Fitting a helical minibinder to ZapB

A long helical surface poses a particular chemical problem: a partner has to cover exposed nonpolar side chains over several turns while accommodating the charged groups among them. The target here is such a surface on ZapB, a cell division protein from Gammaproteobacteria, and the binder is a 68-residue miniprotein. All structures and binding effects described here are predicted by computation, not measured.

The target sequence is MLDISAISAGLSSMKVAMDIAKGLKDSTTAINDATVNFKIAELLEAMSEVKMHLVEAKDENIELKEKIKELEKALNQKDEVIFRDGYYYLSAPQSGKPEGPFCSHCYSSSNELTLLTEVTGMLRNMGKYKCPSCEQRFGK

The starting binder is MSELEKHEIRTKKLEILWLKLYKLSAIYRKEIAKAKGKSKANKRIIKANEEVIALAEARIKELEEEIQ

Backbone model:
């Protein structure tokens, strides 16, 4: 399905940060030491790398949620088609998708919704639509 | 539990660990400032780190509730 590499990288970076934190705890008797201040800076630097992977993981979660929504909509969408005026059309409006006309040959023979291409110019006398899949001409 | 839900929980658990380390750094910064004396600058550092500790604890609690 997906590679959850941001969390794996975050956990690896966290191991480094936790090792630094353990070293800091072991030196608690030197609180006023410049060495302790340096160790705090090292810890914060290691934590910054973990934070980068946290941000990436949260972005991955958002992207995955949106992709799952799109796939569920496609799977649950019944392509409710109606046949009118010699062509198939989607019976319900969908944002950003053409309603039709779809090729009746491709739908009847293989259950495939192939949007027809409008023919321009004088070739319209041979049929104003052409199916890009089966290449049949329709209409006059 | 879906794989996405598992990933979300792992992300929140990692954030909790990060916040615990952030809190730890603030605790040490506060103690260093206390040891340096009672100047205005040290008191401001102490107060700023006390606020970090409180915010980290609140965020940890929020995340722990979201996991349950």

The binder's first helix lies along the site. Each trial makes one mutation in the binder and is compared with the working design, the best so far.

Trial 1 changes Leu24 to Phe, and computed binding goes down sharply. The leucine rests against the target's Lys25, whose long hydrocarbon stem can serve as a nonpolar partner. The variant cannot be placed reliably on the target, so its contacts are unknown, but a rigid ring may fit poorly here.

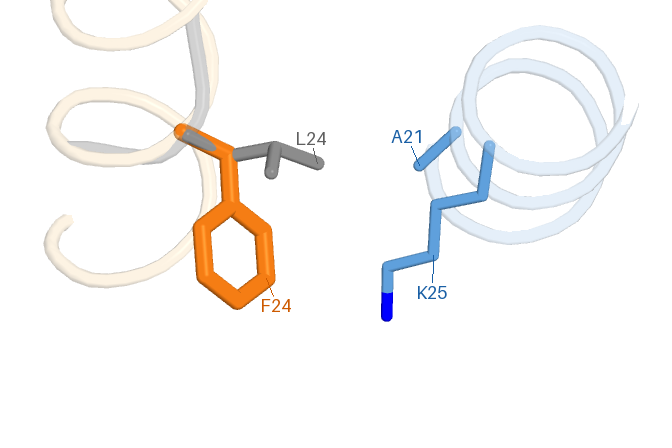
Leu24 to Phe, overlaid on the earlier pose near the target's Ala21 and Lys25, with the old side chain gray, the new one orange and target residues blue. The close-ups each come from a single predicted structure, whose polar contacts are dashed; the text follows the consensus of the predictions, so the two can differ.

Trial 2 changes His7 to Arg, and computed binding goes up. Histidine touches the target's Ile4 and Ala57 and hydrogen-bonds to its Asn61. Arginine gives up the Ile4 and Ala57 contacts but keeps the hydrogen bond, forms a salt bridge with the target's Glu60 and lies against its Leu64. Its reach and positive charge probably account for the gain. Arg7 enters the working design.

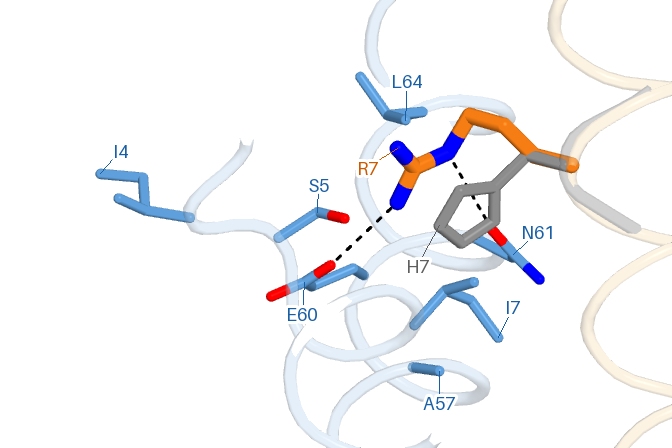
His7 to Arg, with the target's Ile4, Ala57, Glu60, Asn61 and Leu64.

Trial 3 tries Leu24 to Phe again, now alongside Arg7, and computed binding again falls steeply. No dependable complex emerges, so the gain at position 7 does not make up for replacing the leucine beside the target's Lys25.

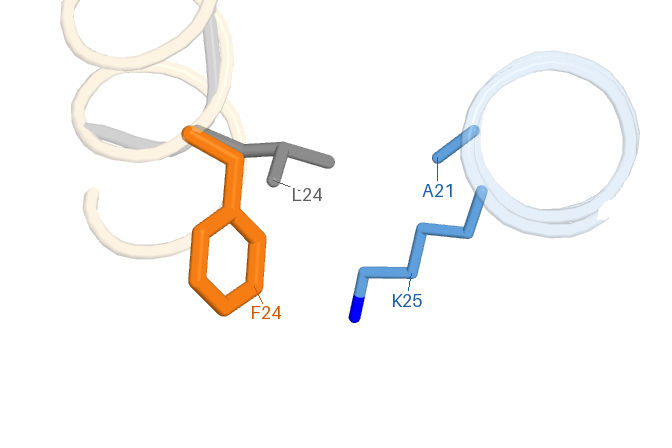
Leu24 to Phe, overlaid on the Arg7 design's pose near the target's Ala21 and Lys25.

In trial 4, Leu24 to Arg sends computed binding far down. The binder's position becomes uncertain. A positive charge beside the target's Lys25 could be repelled, although charge cannot explain the phenylalanine result. Loss of leucine's particular fit would account for both.

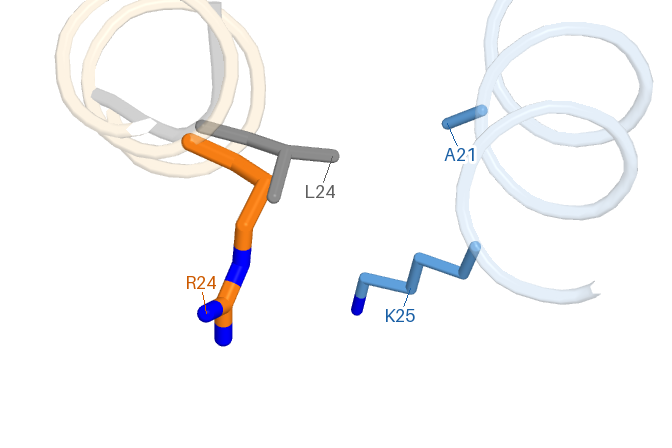
Leu24 to Arg, overlaid on the earlier pose near the target's Ala21 and Lys25.

Trial 5 changes Glu8 to Pro, with a large drop in computed binding. The glutamate touches the target's Asn61 and forms a salt bridge with its Lys65. Proline removes the charge and also lacks the backbone NH that a helix needs. With no trustworthy model of the complex, these effects cannot be separated.

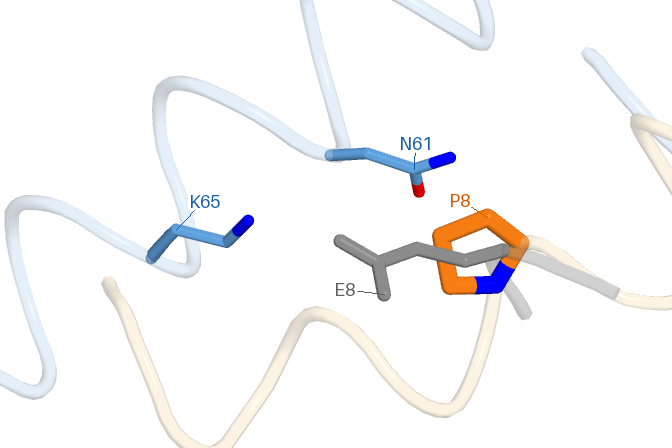
Glu8 to Pro, overlaid on the earlier pose near the target's Asn61 and Lys65.

Trial 6 changes Glu8 to Ala, and computed binding goes down heavily here too, leaving the placement unresolved. Alanine suits a helix well, so helix breaking is unlikely to be the whole story at this position. Both substitutions remove the side chain that reaches the target's Asn61 and Lys65, which is the likelier common cause.

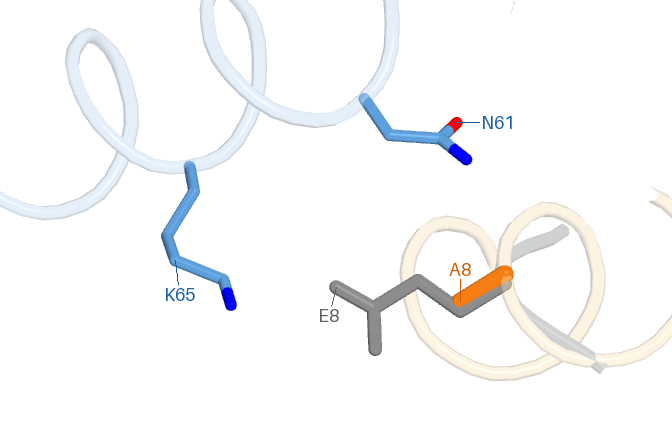
Glu8 to Ala, overlaid on the earlier pose near the target's Asn61 and Lys65.

With Arg7 to Lys in trial 7, computed binding goes down a long way. The charge is preserved, yet no convincing arrangement is found. Arginine's broad guanidinium group offers hydrogen bonds in several directions, and lysine's single amino group may be unable to serve the target's Glu60 and Asn61 together.

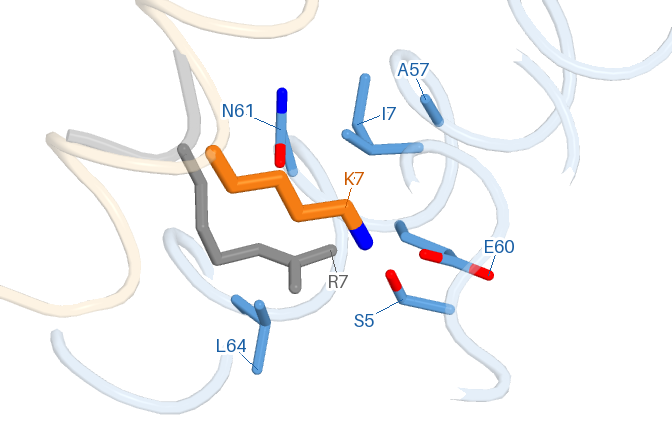
Arg7 to Lys, overlaid on the earlier pose near the target's Glu60, Asn61 and Leu64.

Trial 8 changes Leu21 to Met, and computed binding goes down. Leucine sits among the target's Met14, Ala17 and Met47, whereas methionine keeps only Met47. Elsewhere, the binder's Trp18 loses the target's Leu54 and its Arg7 picks up the target's Ile7. A branched side chain seems to fill this nonpolar patch better than a linear, flexible one.

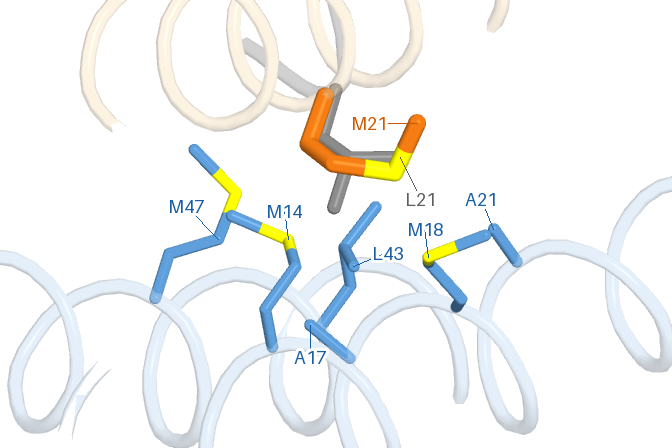
Leu21 to Met, with the target's Met14, Ala17 and Met47.

Trial 9 changes Tyr28 to Arg, and computed binding plunges. The tyrosine lies against the target's Leu24 and Ile40, both nonpolar. The variant's contacts cannot be assigned, but an aromatic ring is presumably a better cover for this patch than a charged group that favors water.

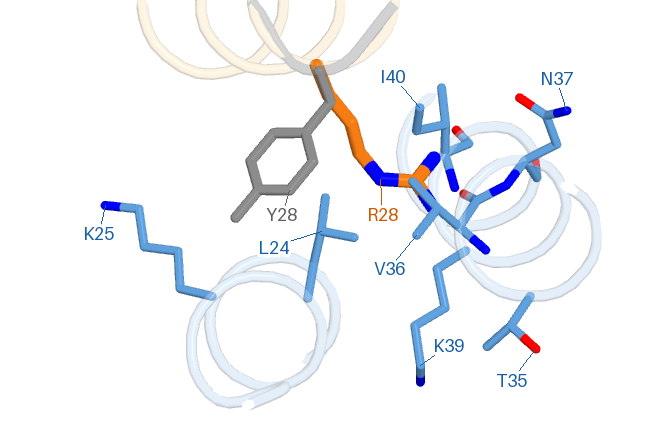
Tyr28 to Arg, overlaid on the earlier pose near the target's Leu24, Lys25 and Ile40.

In trial 10, Glu15 to Ala brings computed binding down sharply, and the binder has no well-defined seat. Glutamate does double duty, resting on the target's Leu54 and forming a salt bridge with its Lys58. Alanine is probably too short for the first role and has no charge for the second.

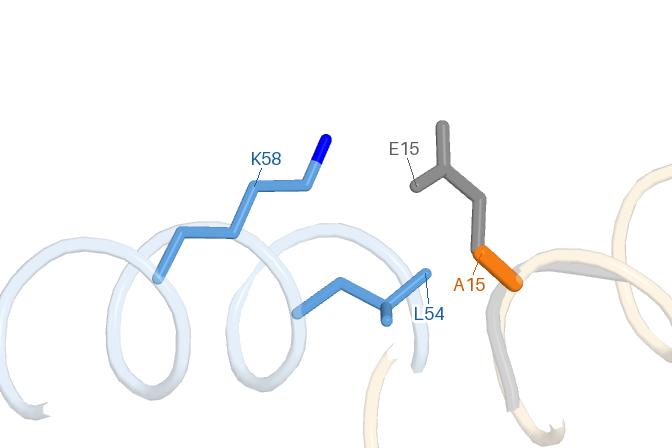
Glu15 to Ala, overlaid on the earlier pose near the target's Leu54 and Lys58.

Trial 11 changes Tyr22 to Phe, and computed binding goes down by a wide margin, with no reliable placement. The tyrosine touches the target's Met47 and makes no identified hydrogen bond to the target. Since only the hydroxyl is removed, the contacts do not explain the loss.

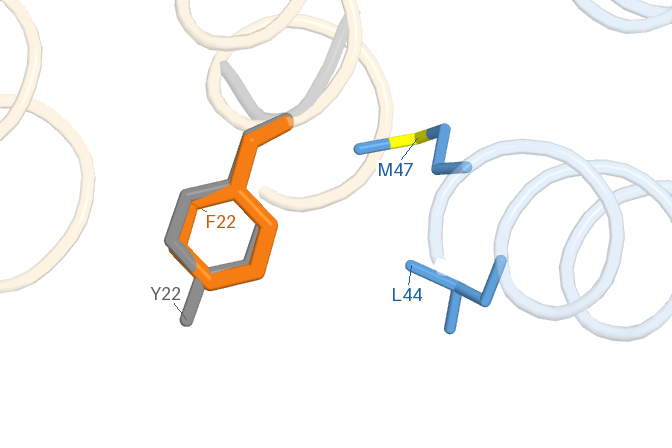
Tyr22 to Phe, overlaid on the earlier pose near the target's Leu44 and Met47.

Trial 12 changes Arg29 to Leu, and computed binding holds about level. Both side chains touch the target's Ile40, while the binder's Ile32 shifts from the target's Val36 to its Ile31. This suggests that position 29 offers the target nonpolar surface and does not need a charge. The working design keeps Arg29.

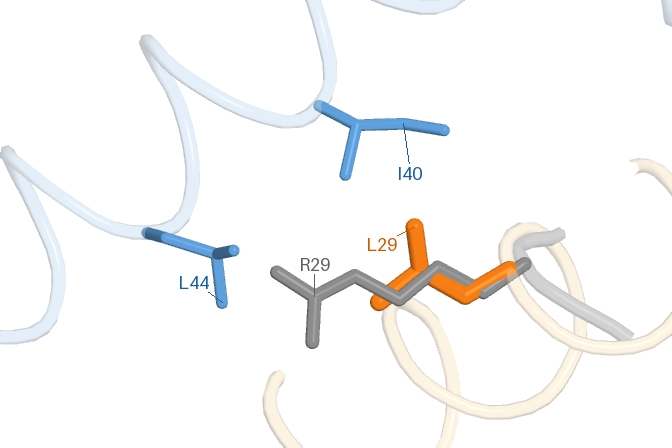
Arg29 to Leu, with the target's Ile40 and Leu44.

Arg29 to Lys, in trial 13, drives computed binding far down and leaves the complex ill-defined. Lysine retains the charge and a hydrocarbon stem that could meet the target's Ile40. The known contacts do not explain why leucine is tolerated and this seemingly milder mutation is not.

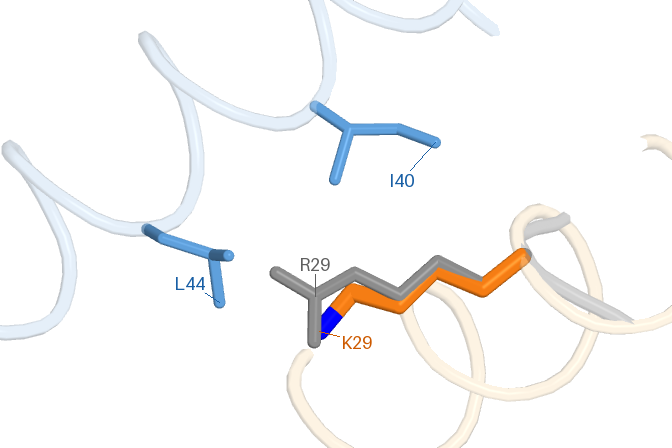
Arg29 to Lys, overlaid on the earlier pose near the target's Ile40 and Leu44.

Trial 14 changes Arg10 to His, and computed binding drops steeply. Arginine lies against the target's Ile7. A short, rigid ring may not reproduce the contact made by a flexible chain, though no credible model of the variant is available to check this.

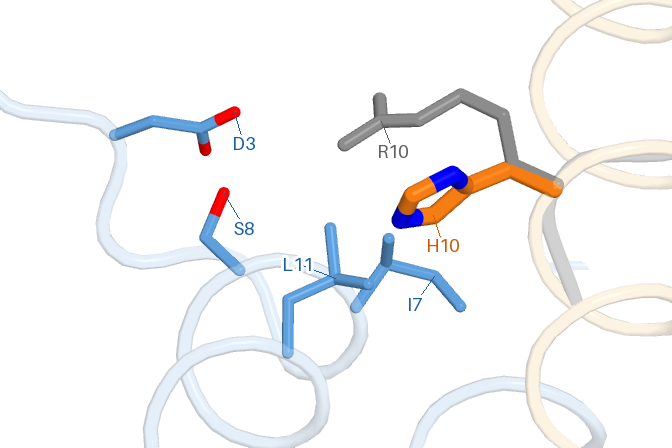
Arg10 to His, overlaid on the earlier pose near the target's Asp3, Ile7 and Leu11.

Trial 15 changes Leu24 to Asn, and computed binding goes down greatly, again without a settled complex. Asparagine is close to leucine in size but polar. Taken with phenylalanine and arginine, it suggests that the spot beside the target's Lys25 calls for both leucine's shape and its nonpolar character.

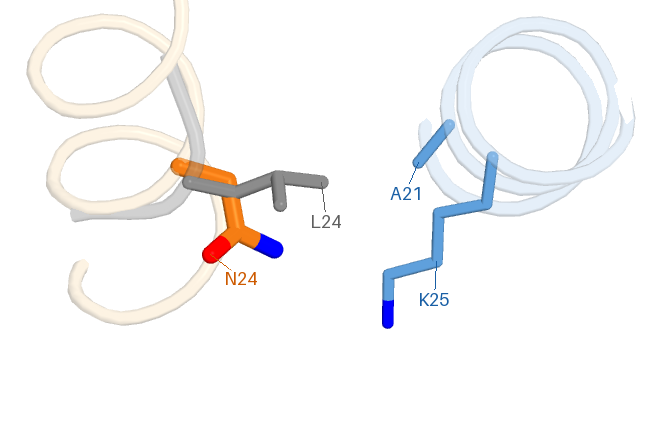
Leu24 to Asn, overlaid on the earlier pose near the target's Ala21 and Lys25.

In trial 16, Arg10 to Glu takes computed binding up. Glutamate keeps the contact with the target's Ile7 and forms no salt bridge with the target. The binder's Ile32 gains the target's Ile31, but that contact also appears in trial 12 without net benefit. A flexible stem may be what arginine and glutamate offer over histidine, though the contacts leave glutamate's advantage unexplained. Glu10 joins Arg7 in the working design.

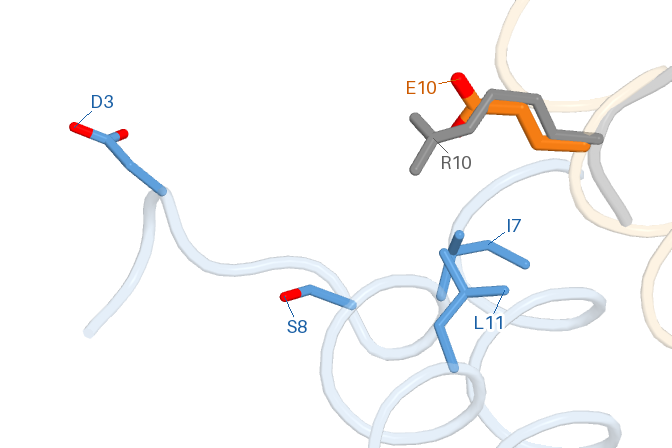
Arg10 to Glu, with the target's Asp3, Ile7 and Leu11.

Trial 17 changes Tyr28 to Leu, and computed binding goes down. Leucine still touches the target's Leu24 and Ile40 but probably covers them less fully than the ring. The loss is smaller than with arginine, consistent with a nonpolar patch that prefers a broad side chain.

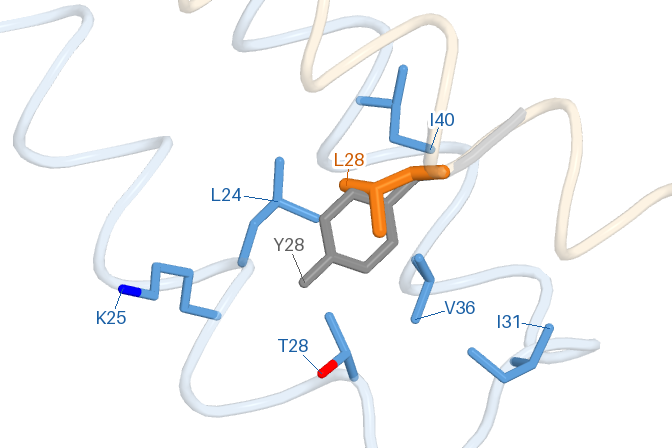
Tyr28 to Leu, with the target's Leu24, Ile31, Val36 and Ile40.

The best design overall carries His7 to Arg and Arg10 to Glu. Its computed binding is far above that of the starting binder, and its interface is predicted with confidence.

Its sequence is MSELEKREIETKKLEILWLKLYKLSAIYRKEIAKAKGKSKANKRIIKANEEVIALAEARIKELEEEIQ

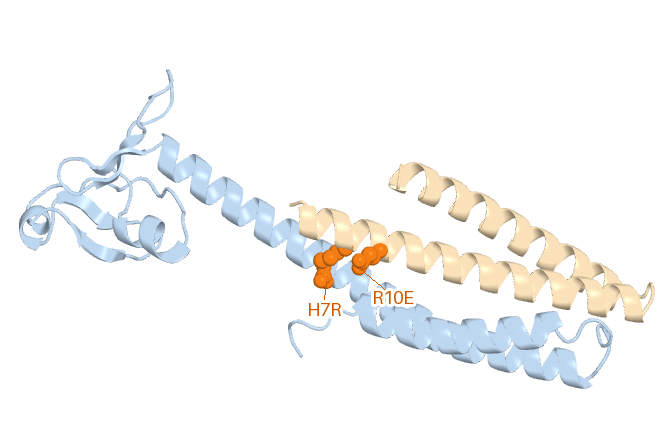
The whole final complex, with the target pale blue, the binder pale orange and the side chains that differ from the start as orange spheres.

On this target, the predictions favor a helix with a nonpolar middle. The binder's Leu14, Leu17, Trp18 and Leu21 cover the patch around the target's Met14, Met47, Val50 and Leu54, and Trp18 also hydrogen-bonds to the Met47 backbone. Of these binder positions only 21 is tested, and it prefers leucine to methionine. Further along, the binder does best with Tyr22 against the target's Met47, Leu24 against its Lys25, and Tyr28 over its Leu24 and Ile40. Position 29 accepts arginine or leucine.

Toward the binder's N terminus, the predictions favor Arg7 for the target's Glu60 and Asn61, Glu10 beside its Ile7, and Glu15 for its Lys58. Glu8 is also worth keeping, although in the final model it touches the target's Asn61 without the salt bridge to Lys65. The predictions disfavor removing the glutamates at 8 and 15, placing histidine at 10, putting aromatic or polar groups at 24, and using a charged or smaller residue at 28. They also warn against assuming that similar residues are interchangeable: lysine for arginine at 7 or 29 and phenylalanine for tyrosine at 22 each bring computed binding sharply down.